The target is PqqD, a bacterial peptide chaperone in the biosynthesis of pyrroloquinoline quinone.

Target sequence: MPSIGEIRSPGASTDRMMSDLHLPRLGRGVRLKYDPVRQTQMLLRPEGALALNSSATVVLELCDGKRTVQEIIAELEAKYESTDIADDIRDLLASLAELGVVVYADR

The site comprises a strand bearing Leu50 and Ala51, a loop through Leu52 and Asn53, and helical surfaces that include Ser55, Tyr80 and residues from Ile85 to Leu99. The binder is a 126-residue nanobody, numbered sequentially rather than by an antibody convention.

Starting binder sequence: QVQLVESGGGLVQAGGSLRLSCAASGRTSSIYAMGWFRQAQGKEREFVATIGWSTGRTYYTNSVKGRFTISRDDATNTVYLQMNSLKPEDTAIYYCAATEEILLSFDVSPKDYNYWGQGTQVTVSS

Co-folded model of the target and the binder:
């Protein structure tokens, strides 16, 4: 069997070639926390905190290493009753992978 | 801090074109996305277009798809909105905006944007 079991962080140039079958998860030391003072979701990591809007938060809550990118897209398309948001979700995941916030586990 | 300065508004006949510019200065390395919003008299500010700062990916509200194009120039930290086939309904104050928040562009709200320009008036006469 080919040994593609390593976790890979896609770069900007490789996100167009990434399969929707990848399994994104939060990177090491990354977690979500609601900040009631700011009334916003925060992505916490050792380098600092980043604010998220509500739909970006939903995407990250689904990054559990057990859902494919395709499954995440399908869940958001159902939630928002829209079929034209897939590329926006792929762009978000690619940007977060460049920051090390999201990593991909091989199946 | 990020400062945004719009230009390029004006009066144009229906069917005409305008190009808006938004120059960003200050701590621009923290920007996640930039975009354009507009506010017609008596209405709430509404989303027009966004561009991801690193990705270059664009998203548009449905009423402007095919007519407006957002673009950027990395060398000058400037974002443009090319507006073609203008209609009287496009009359509004156009605001450039930038955010440091991580967001999905389809779910766009003015409250998700931290930095705003002063606005530039676009008036489309019939």
């Amino acid at each position: 069997m080919p040994s593609i079991g390593e976790i890979r962080s896609p770069g900007a140039s490789t996100d167009r070639m990434m399969s929707d079958l990848h399994l994104p998860r939060l990177g090491r030391g990354v977690r979500l926390k609601y900040d009631p003072v700011r009334q916003t979701q925060m992505l916490l990591r050792p380098e600092g905190a980043l604010a998220l809007n509500s739909s970006a938060t939903v995407v990250l809550e689904l990054c559990d290493g057990k859902r494919t990118v395709q499954e995440i897209i399908a869940e958001l398309e159902a939630k928002y009753e829209s079929t034209d948001i897939a590329d926006d979700i792929r762009d978000l995941l690619a940007s977060l992978a460049e920051l090390g916030v999201v990593v991909y586990a091989d199946r | 801090q990020v400062q945004l300065v719009e230009s390029g508004g004006g009066l144009v006949q229906a069917g005409g074109s305008l190009r808006l510019s938004c120059a960003a200065s200050g701590r621009t390395s923290s920007i996640y996305a930039m975009g354009w919003f507009r506010q017609a008299q008596g209405k709430e500010r509404e989303f027009v277009a966004t561009i991801g700062w690193s990705t270059g990916r664009t998203y548009y509200t449905n009423s402007v798809k095919g007519r407006f194009t957002i673009s950027r120039d990395d060398a000058t930290n400037t974002v443009y909105l090319q507006m073609n086939s203008l209609k009287p309904e496009d009359t509004a104050i156009y605001y450039c905006a930038a955010t440091e928040e991580i967001l999905l562009s389809f779910d766009v709200s003015p409250k998700d944007y931290n930095y705003w320009g002063q606005g530039t008036q676009v008036t489309v006469s019939s």

All structures and outcomes here are computed, and none rests on a binding measurement. Each trial makes one replacement in the template, the best design available at that point.

## Trial 1: Leu104Ile

According to the structural model, changing the binder's leucine 104 to isoleucine decreases binding. This CDR3 leucine lies against the target's Ser55, Ala56, Asp88, Ile89 and Leu92. Isoleucine no longer reaches Ile89, and the binder's Ser105 and Phe106 lose their backbone hydrogen bonds to Asp88. Branching nearer the backbone may disturb how the loop sits.

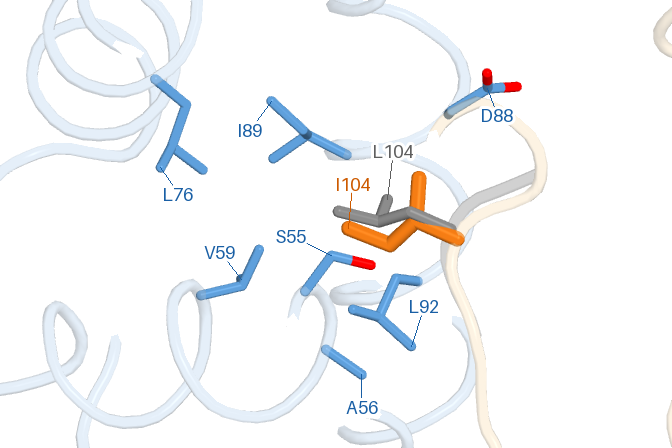
Leu104Ile near target Ile89 and Leu92, with the old side chain gray, the new one orange and target residues blue. In every panel, a dashed line is a polar contact in that particular model; a bond that most other predictions lack is treated as absent in the text.

## Trial 2: Leu104Tyr

Predicted binding with leucine 104 changed to tyrosine worsens greatly. The variant cannot be placed reliably on the target. The space that leucine fills between the helices is probably too confined for an aromatic ring and its hydroxyl.

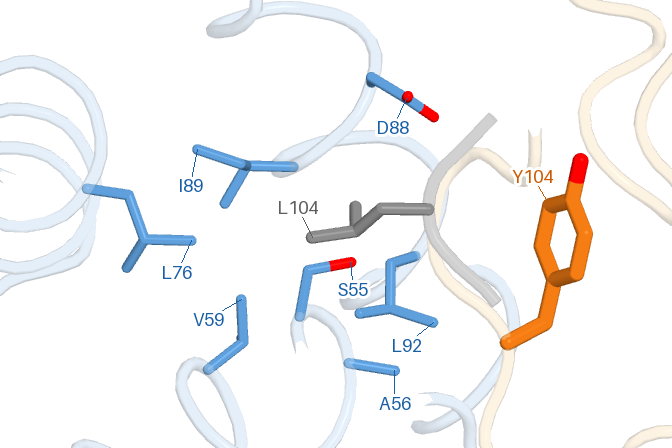
Leu104Tyr, overlaid on the earlier design's pose, with target Val59, Ile89 and Leu92.

## Trial 3: Tyr32Ala

The variant changing tyrosine 32 to alanine, in CDR1, is expected to bind less tightly than the template. Tyrosine only grazes the target's Leu92 and Ser95, yet without it the binding geometry becomes uncertain. Such light contacts hardly explain the loss, and the ring may also support the binder's own loops.

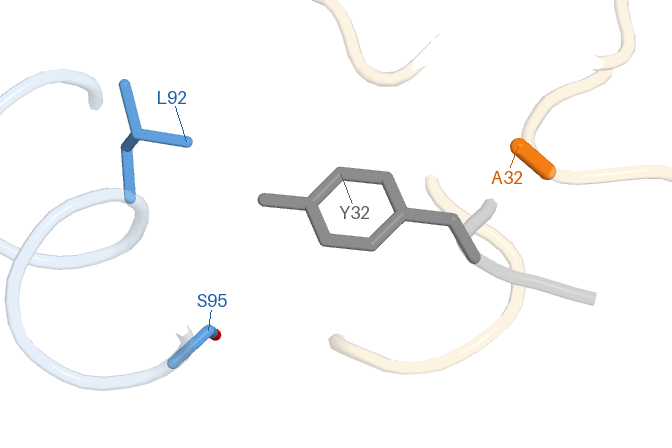
Tyr32Ala beside target Leu92 and Ser95.

## Trial 4: Leu104Val

For leucine 104 to valine, the prediction is that binding is sharply down. No dependable complex emerges. Valine is hydrophobic, but it is shorter and branches early, so it presumably fits poorly where leucine reaches the target's Ile89 and Leu92.

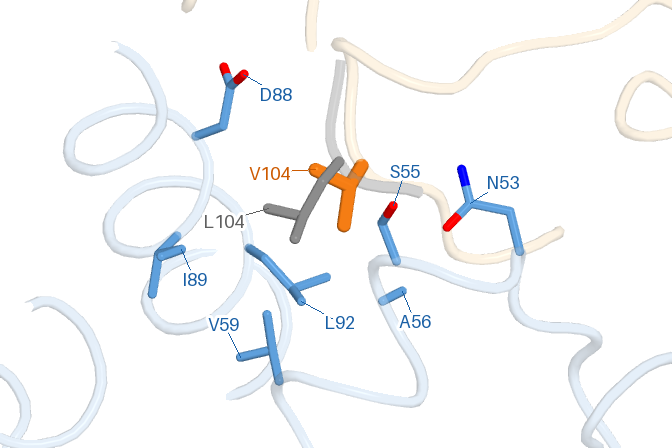
Leu104Val with target Ala56, Ile89 and Leu92.

## Trial 5: Asp107Gln

Changing aspartate 107 to glutamine is computed to be strongly unfavorable. This CDR3 aspartate hydrogen-bonds to the target's Ser54 and Ser55 and, through its backbone, to Asn53. With the longer, neutral glutamine, the binder's placement is unresolved, which suggests that a compact carboxylate suits these hydrogen-bond donors.

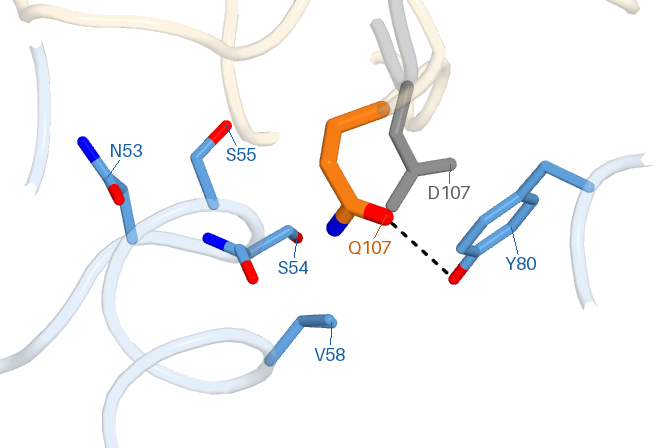
Asp107Gln with target Asn53, Ser54 and Ser55.

## Trial 6: Asp107Ser

According to the model, changing aspartate 107 to serine greatly decreases binding. Again there is no trustworthy orientation. Since both a shorter and a longer polar residue fare badly, aspartate's charge, its reach or both probably matter beside the target's serines.

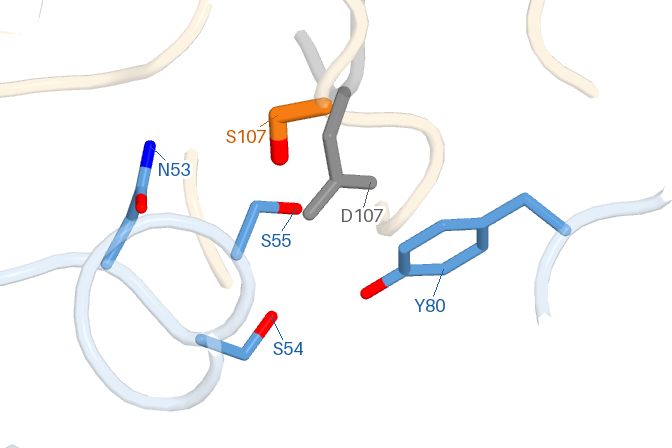
Asp107Ser with target Asn53, Ser54 and Ser55.

## Trial 7: Leu103Gln

Modelled binding with leucine 103 changed to glutamine holds. Both residues rest against the target's Asn53, and the binder's Glu101 gains contact with that asparagine, including a hydrogen bond to its backbone. This CDR3 position apparently does not require a hydrophobic side chain. The template keeps leucine.

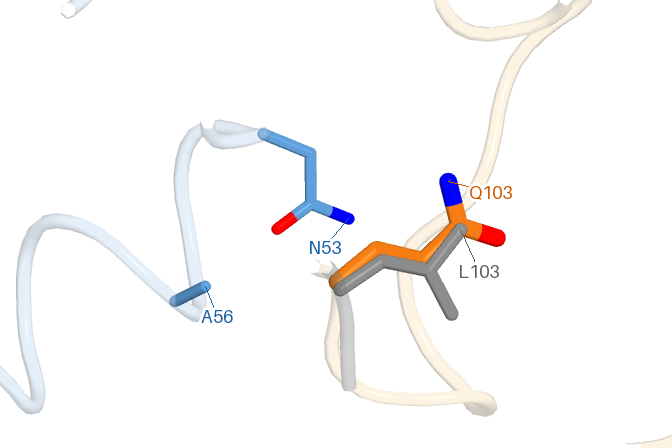
Leu103Gln beside target Asn53 and Ala56.

## Trial 8: Leu104Asn

The variant changing leucine 104 to asparagine is predicted to bind far less tightly than the template. Its position on the target is uncertain. Asparagine roughly resembles leucine in shape, but burying its amide beside the target's Ile89 and Leu92 would likely be costly.

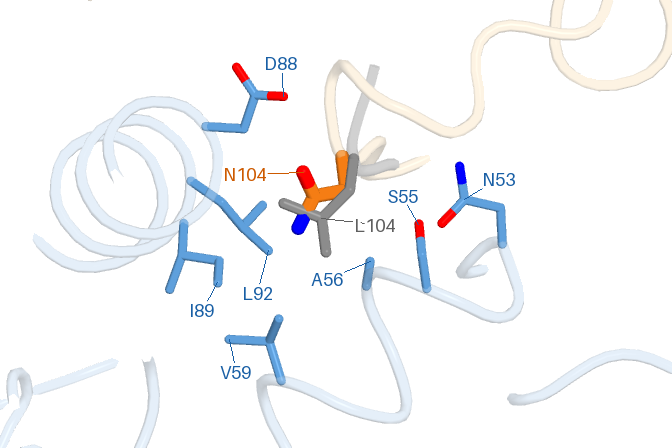
Leu104Asn with target Val59, Ile89 and Leu92.

## Trial 9: Ser105Phe

For serine 105 to phenylalanine, computed binding is up, and this variant becomes the template. Either residue hydrogen-bonds through its backbone to the target's Asp88, and the ring adds no contact of its own. Nearby, the binder's Leu104 gains a backbone hydrogen bond to target Asn53, while Asp107 loses its bonds to Asn53 and Ser54 and its packing against Ser55. The contacts do not readily explain the gain, which may reflect an adjustment of CDR3.

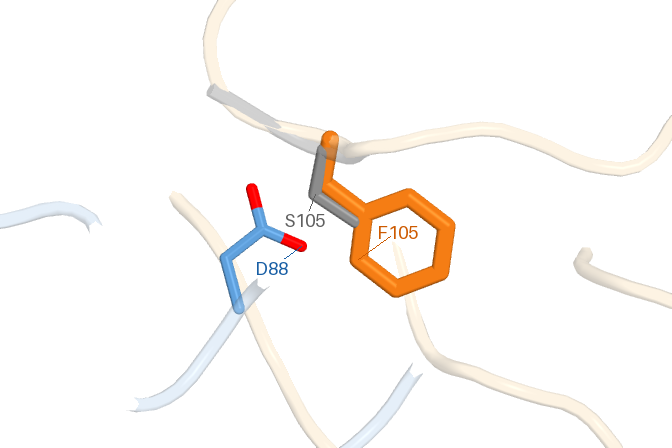
Ser105Phe beside target Asp88.

## Trial 10: Glu101Gln

Changing glutamate 101 to glutamine is neutral in the prediction, and the template stands. Both side chains lie against the target's Ala51, although the binder's Leu104 loses its backbone bond to Asn53. The negative charge at this CDR3 position seems dispensable.

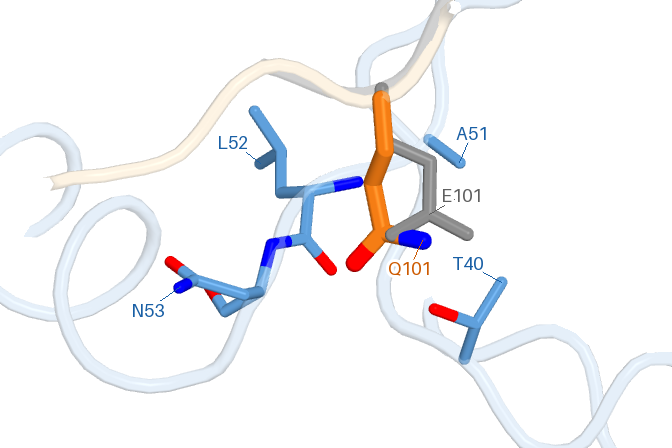
Glu101Gln near target Ala51, Leu52 and Asn53.

## Trial 11: Leu104Gly

According to the structural model, changing leucine 104 to glycine decreases binding. All of leucine's packing, which in this template includes target Val59, disappears. Glycine makes backbone hydrogen bonds to Asn53 and Ser55, and the binder's Phe106 now contacts Val59 and Ile89. Binder Asp112 also gains a bond to Asn53, while Asp107 loses its bond to Ser55. Partial filling of the vacancy by Phe106 may explain why the loss is milder than with valine, though the templates differ.

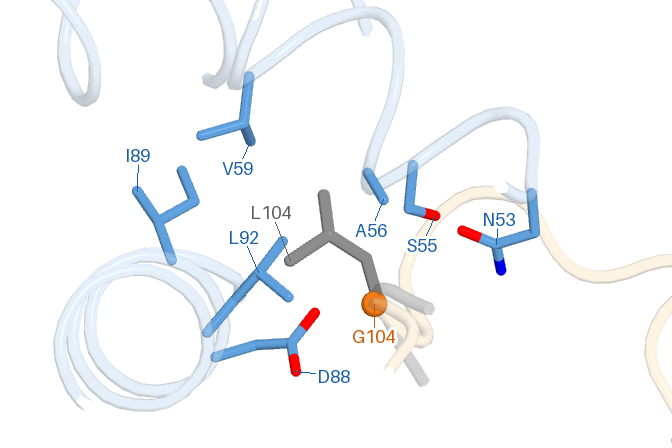
Leu104Gly with target Asn53, Ser55, Val59 and Ile89.

## Trial 12: Ser54Ile

Predicted binding with the binder's serine 54 changed to isoleucine improves, and the replacement is carried forward. This CDR2 serine has no persistent target contact, whereas isoleucine meets the target's Ser95, Glu98 and Leu99. The added nonpolar contact along the helix apparently outweighs the loss of a salt bridge between binder Arg57 and target Asp91.

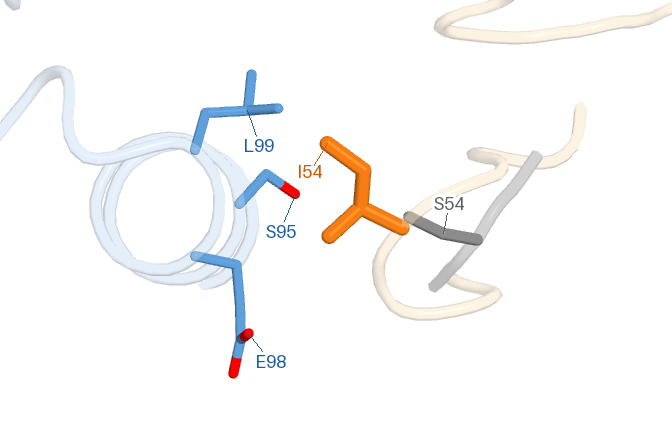
Ser54Ile with target Ser95, Glu98 and Leu99.

## Trial 13: Ile102Arg

The variant changing isoleucine 102 to arginine is expected to bind far less tightly than the template. This CDR3 isoleucine nestles among the target's Leu50, Leu52 and Leu96, while its backbone pairs with those of Ala51 and Asn53. Arginine yields no reliable arrangement, probably because a long, charged side chain is ill suited to this leucine cluster.

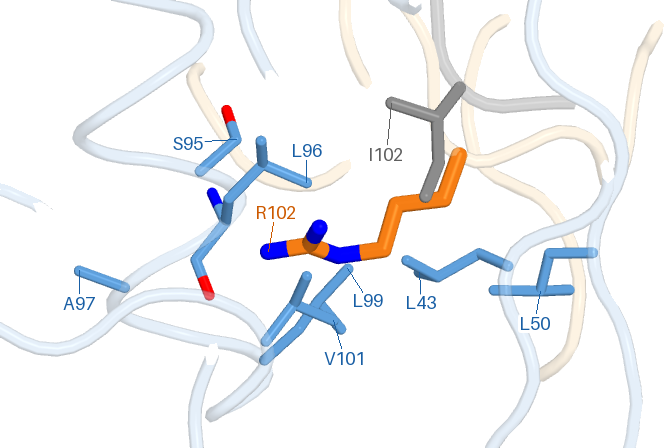
Ile102Arg, overlaid on the earlier design's pose, with target Leu50 and Leu96.

## Trial 14: Glu101Thr

For glutamate 101 to threonine, modelled binding is up, and the variant becomes the template. Contact extends from the target's Ala51 alone to Leu52 and Asn53 as well. Because glutamine makes little difference here, the benefit probably comes from threonine's compact, branched shape, which suits an extended backbone, more than from removing the charge.

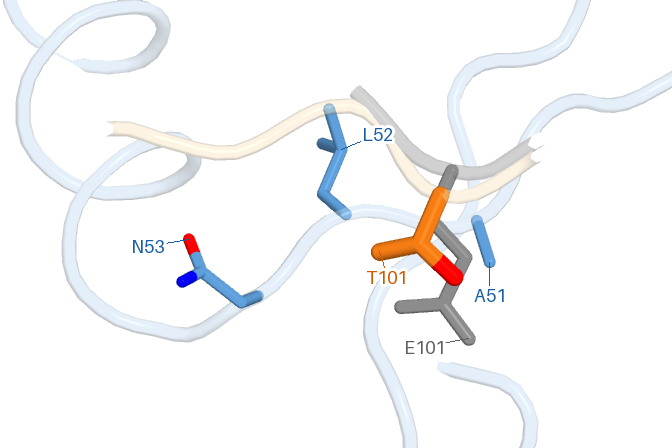
Glu101Thr with target Ala51, Leu52 and Asn53.

## Trial 15: Arg57Gly

Changing arginine 57 to glycine is computed to be neutral, so arginine stays. In this template the CDR2 arginine lies against the target's Asp88 and Asp91, forming a salt bridge with the former. Glycine only brushes Asp91, while binder Leu104 gains contact with Val59. The salt bridge seems to contribute little overall, perhaps because water competes for the charges.

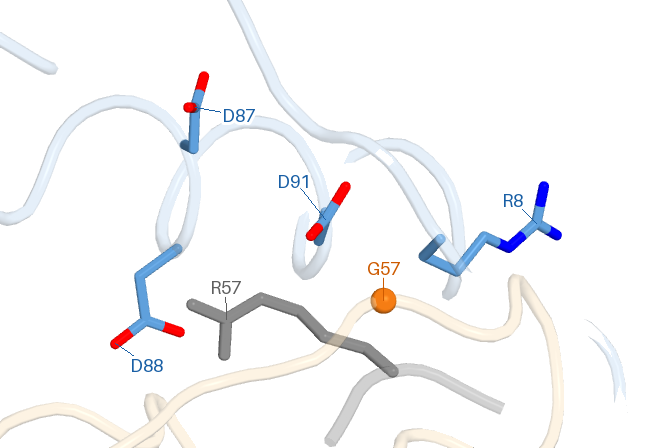
Arg57Gly near target Asp88 and Asp91.

## Trial 16: Ile54Gly

According to the model, changing the binder's isoleucine 54 to glycine decreases binding. Contact with the target's Ser95, Glu98 and Leu99 vanishes. The binder's Tyr32 also loses its packing against Ser95, and its Thr55 loses a hydrogen bond to Asp91. As with serine, a small residue seems to leave this helical surface unused.

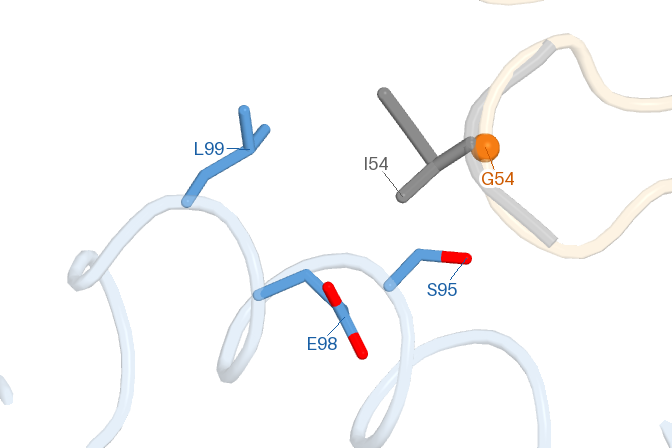
Ile54Gly with target Ser95, Glu98 and Leu99.

## Trial 17: Glu100Asp

Predicted binding with glutamate 100 changed to aspartate holds, and the template is unchanged. This CDR3 glutamate only skims the target's Ala51, and the shorter aspartate makes no lasting contact, consistent with a peripheral position.

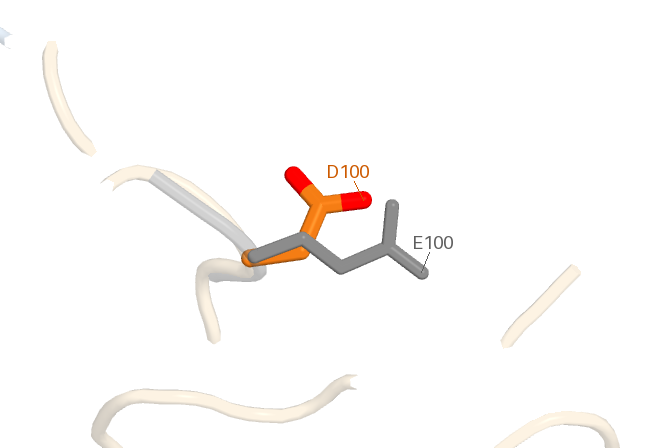
Glu100Asp, with no target residue close enough to be drawn.

## The resulting design

The best design is the template from trial 14, combining serine 54 to isoleucine, glutamate 101 to threonine and serine 105 to phenylalanine. It is predicted to bind far better than the starting nanobody, and its interface is modelled with confidence.

Final binder sequence: QVQLVESGGGLVQAGGSLRLSCAASGRTSSIYAMGWFRQAQGKEREFVATIGWITGRTYYTNSVKGRFTISRDDATNTVYLQMNSLKPEDTAIYYCAATETILLFFDVSPKDYNYWGQGTQVTVSS

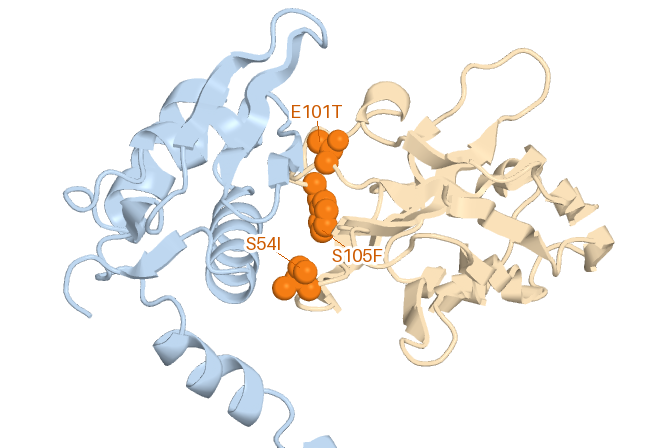
The final complex, with the target pale blue, the binder pale orange and side chains that differ from the start as orange spheres.

## What the target asks of a binder

The predictions favor an interface centered on CDR3. Binder Ile102 supplies a hydrophobic side chain for the target's Leu50, Leu52 and Leu96, and Leu104, preferred over every alternative tried, fits against Ile89 and Leu92. Position 107 favors aspartate beside target Ser55. Binder Phe106, never varied, contacts Tyr80 and Ile85, and backbone hydrogen bonds tie the loop to Ala51, Asn53 and Asp88.

Around this core, the models favor compact threonine at binder position 101, phenylalanine at 105, tyrosine at 32 and hydrophobic isoleucine at 54, facing the target's helix near Leu99. Positions 57, 100 and 103 each tolerate the one replacement tested. The predictions argue against arginine at 102, a change of size, branching or polarity at 104, neutral polar substitutes at 107, and very small residues at 32 or 54.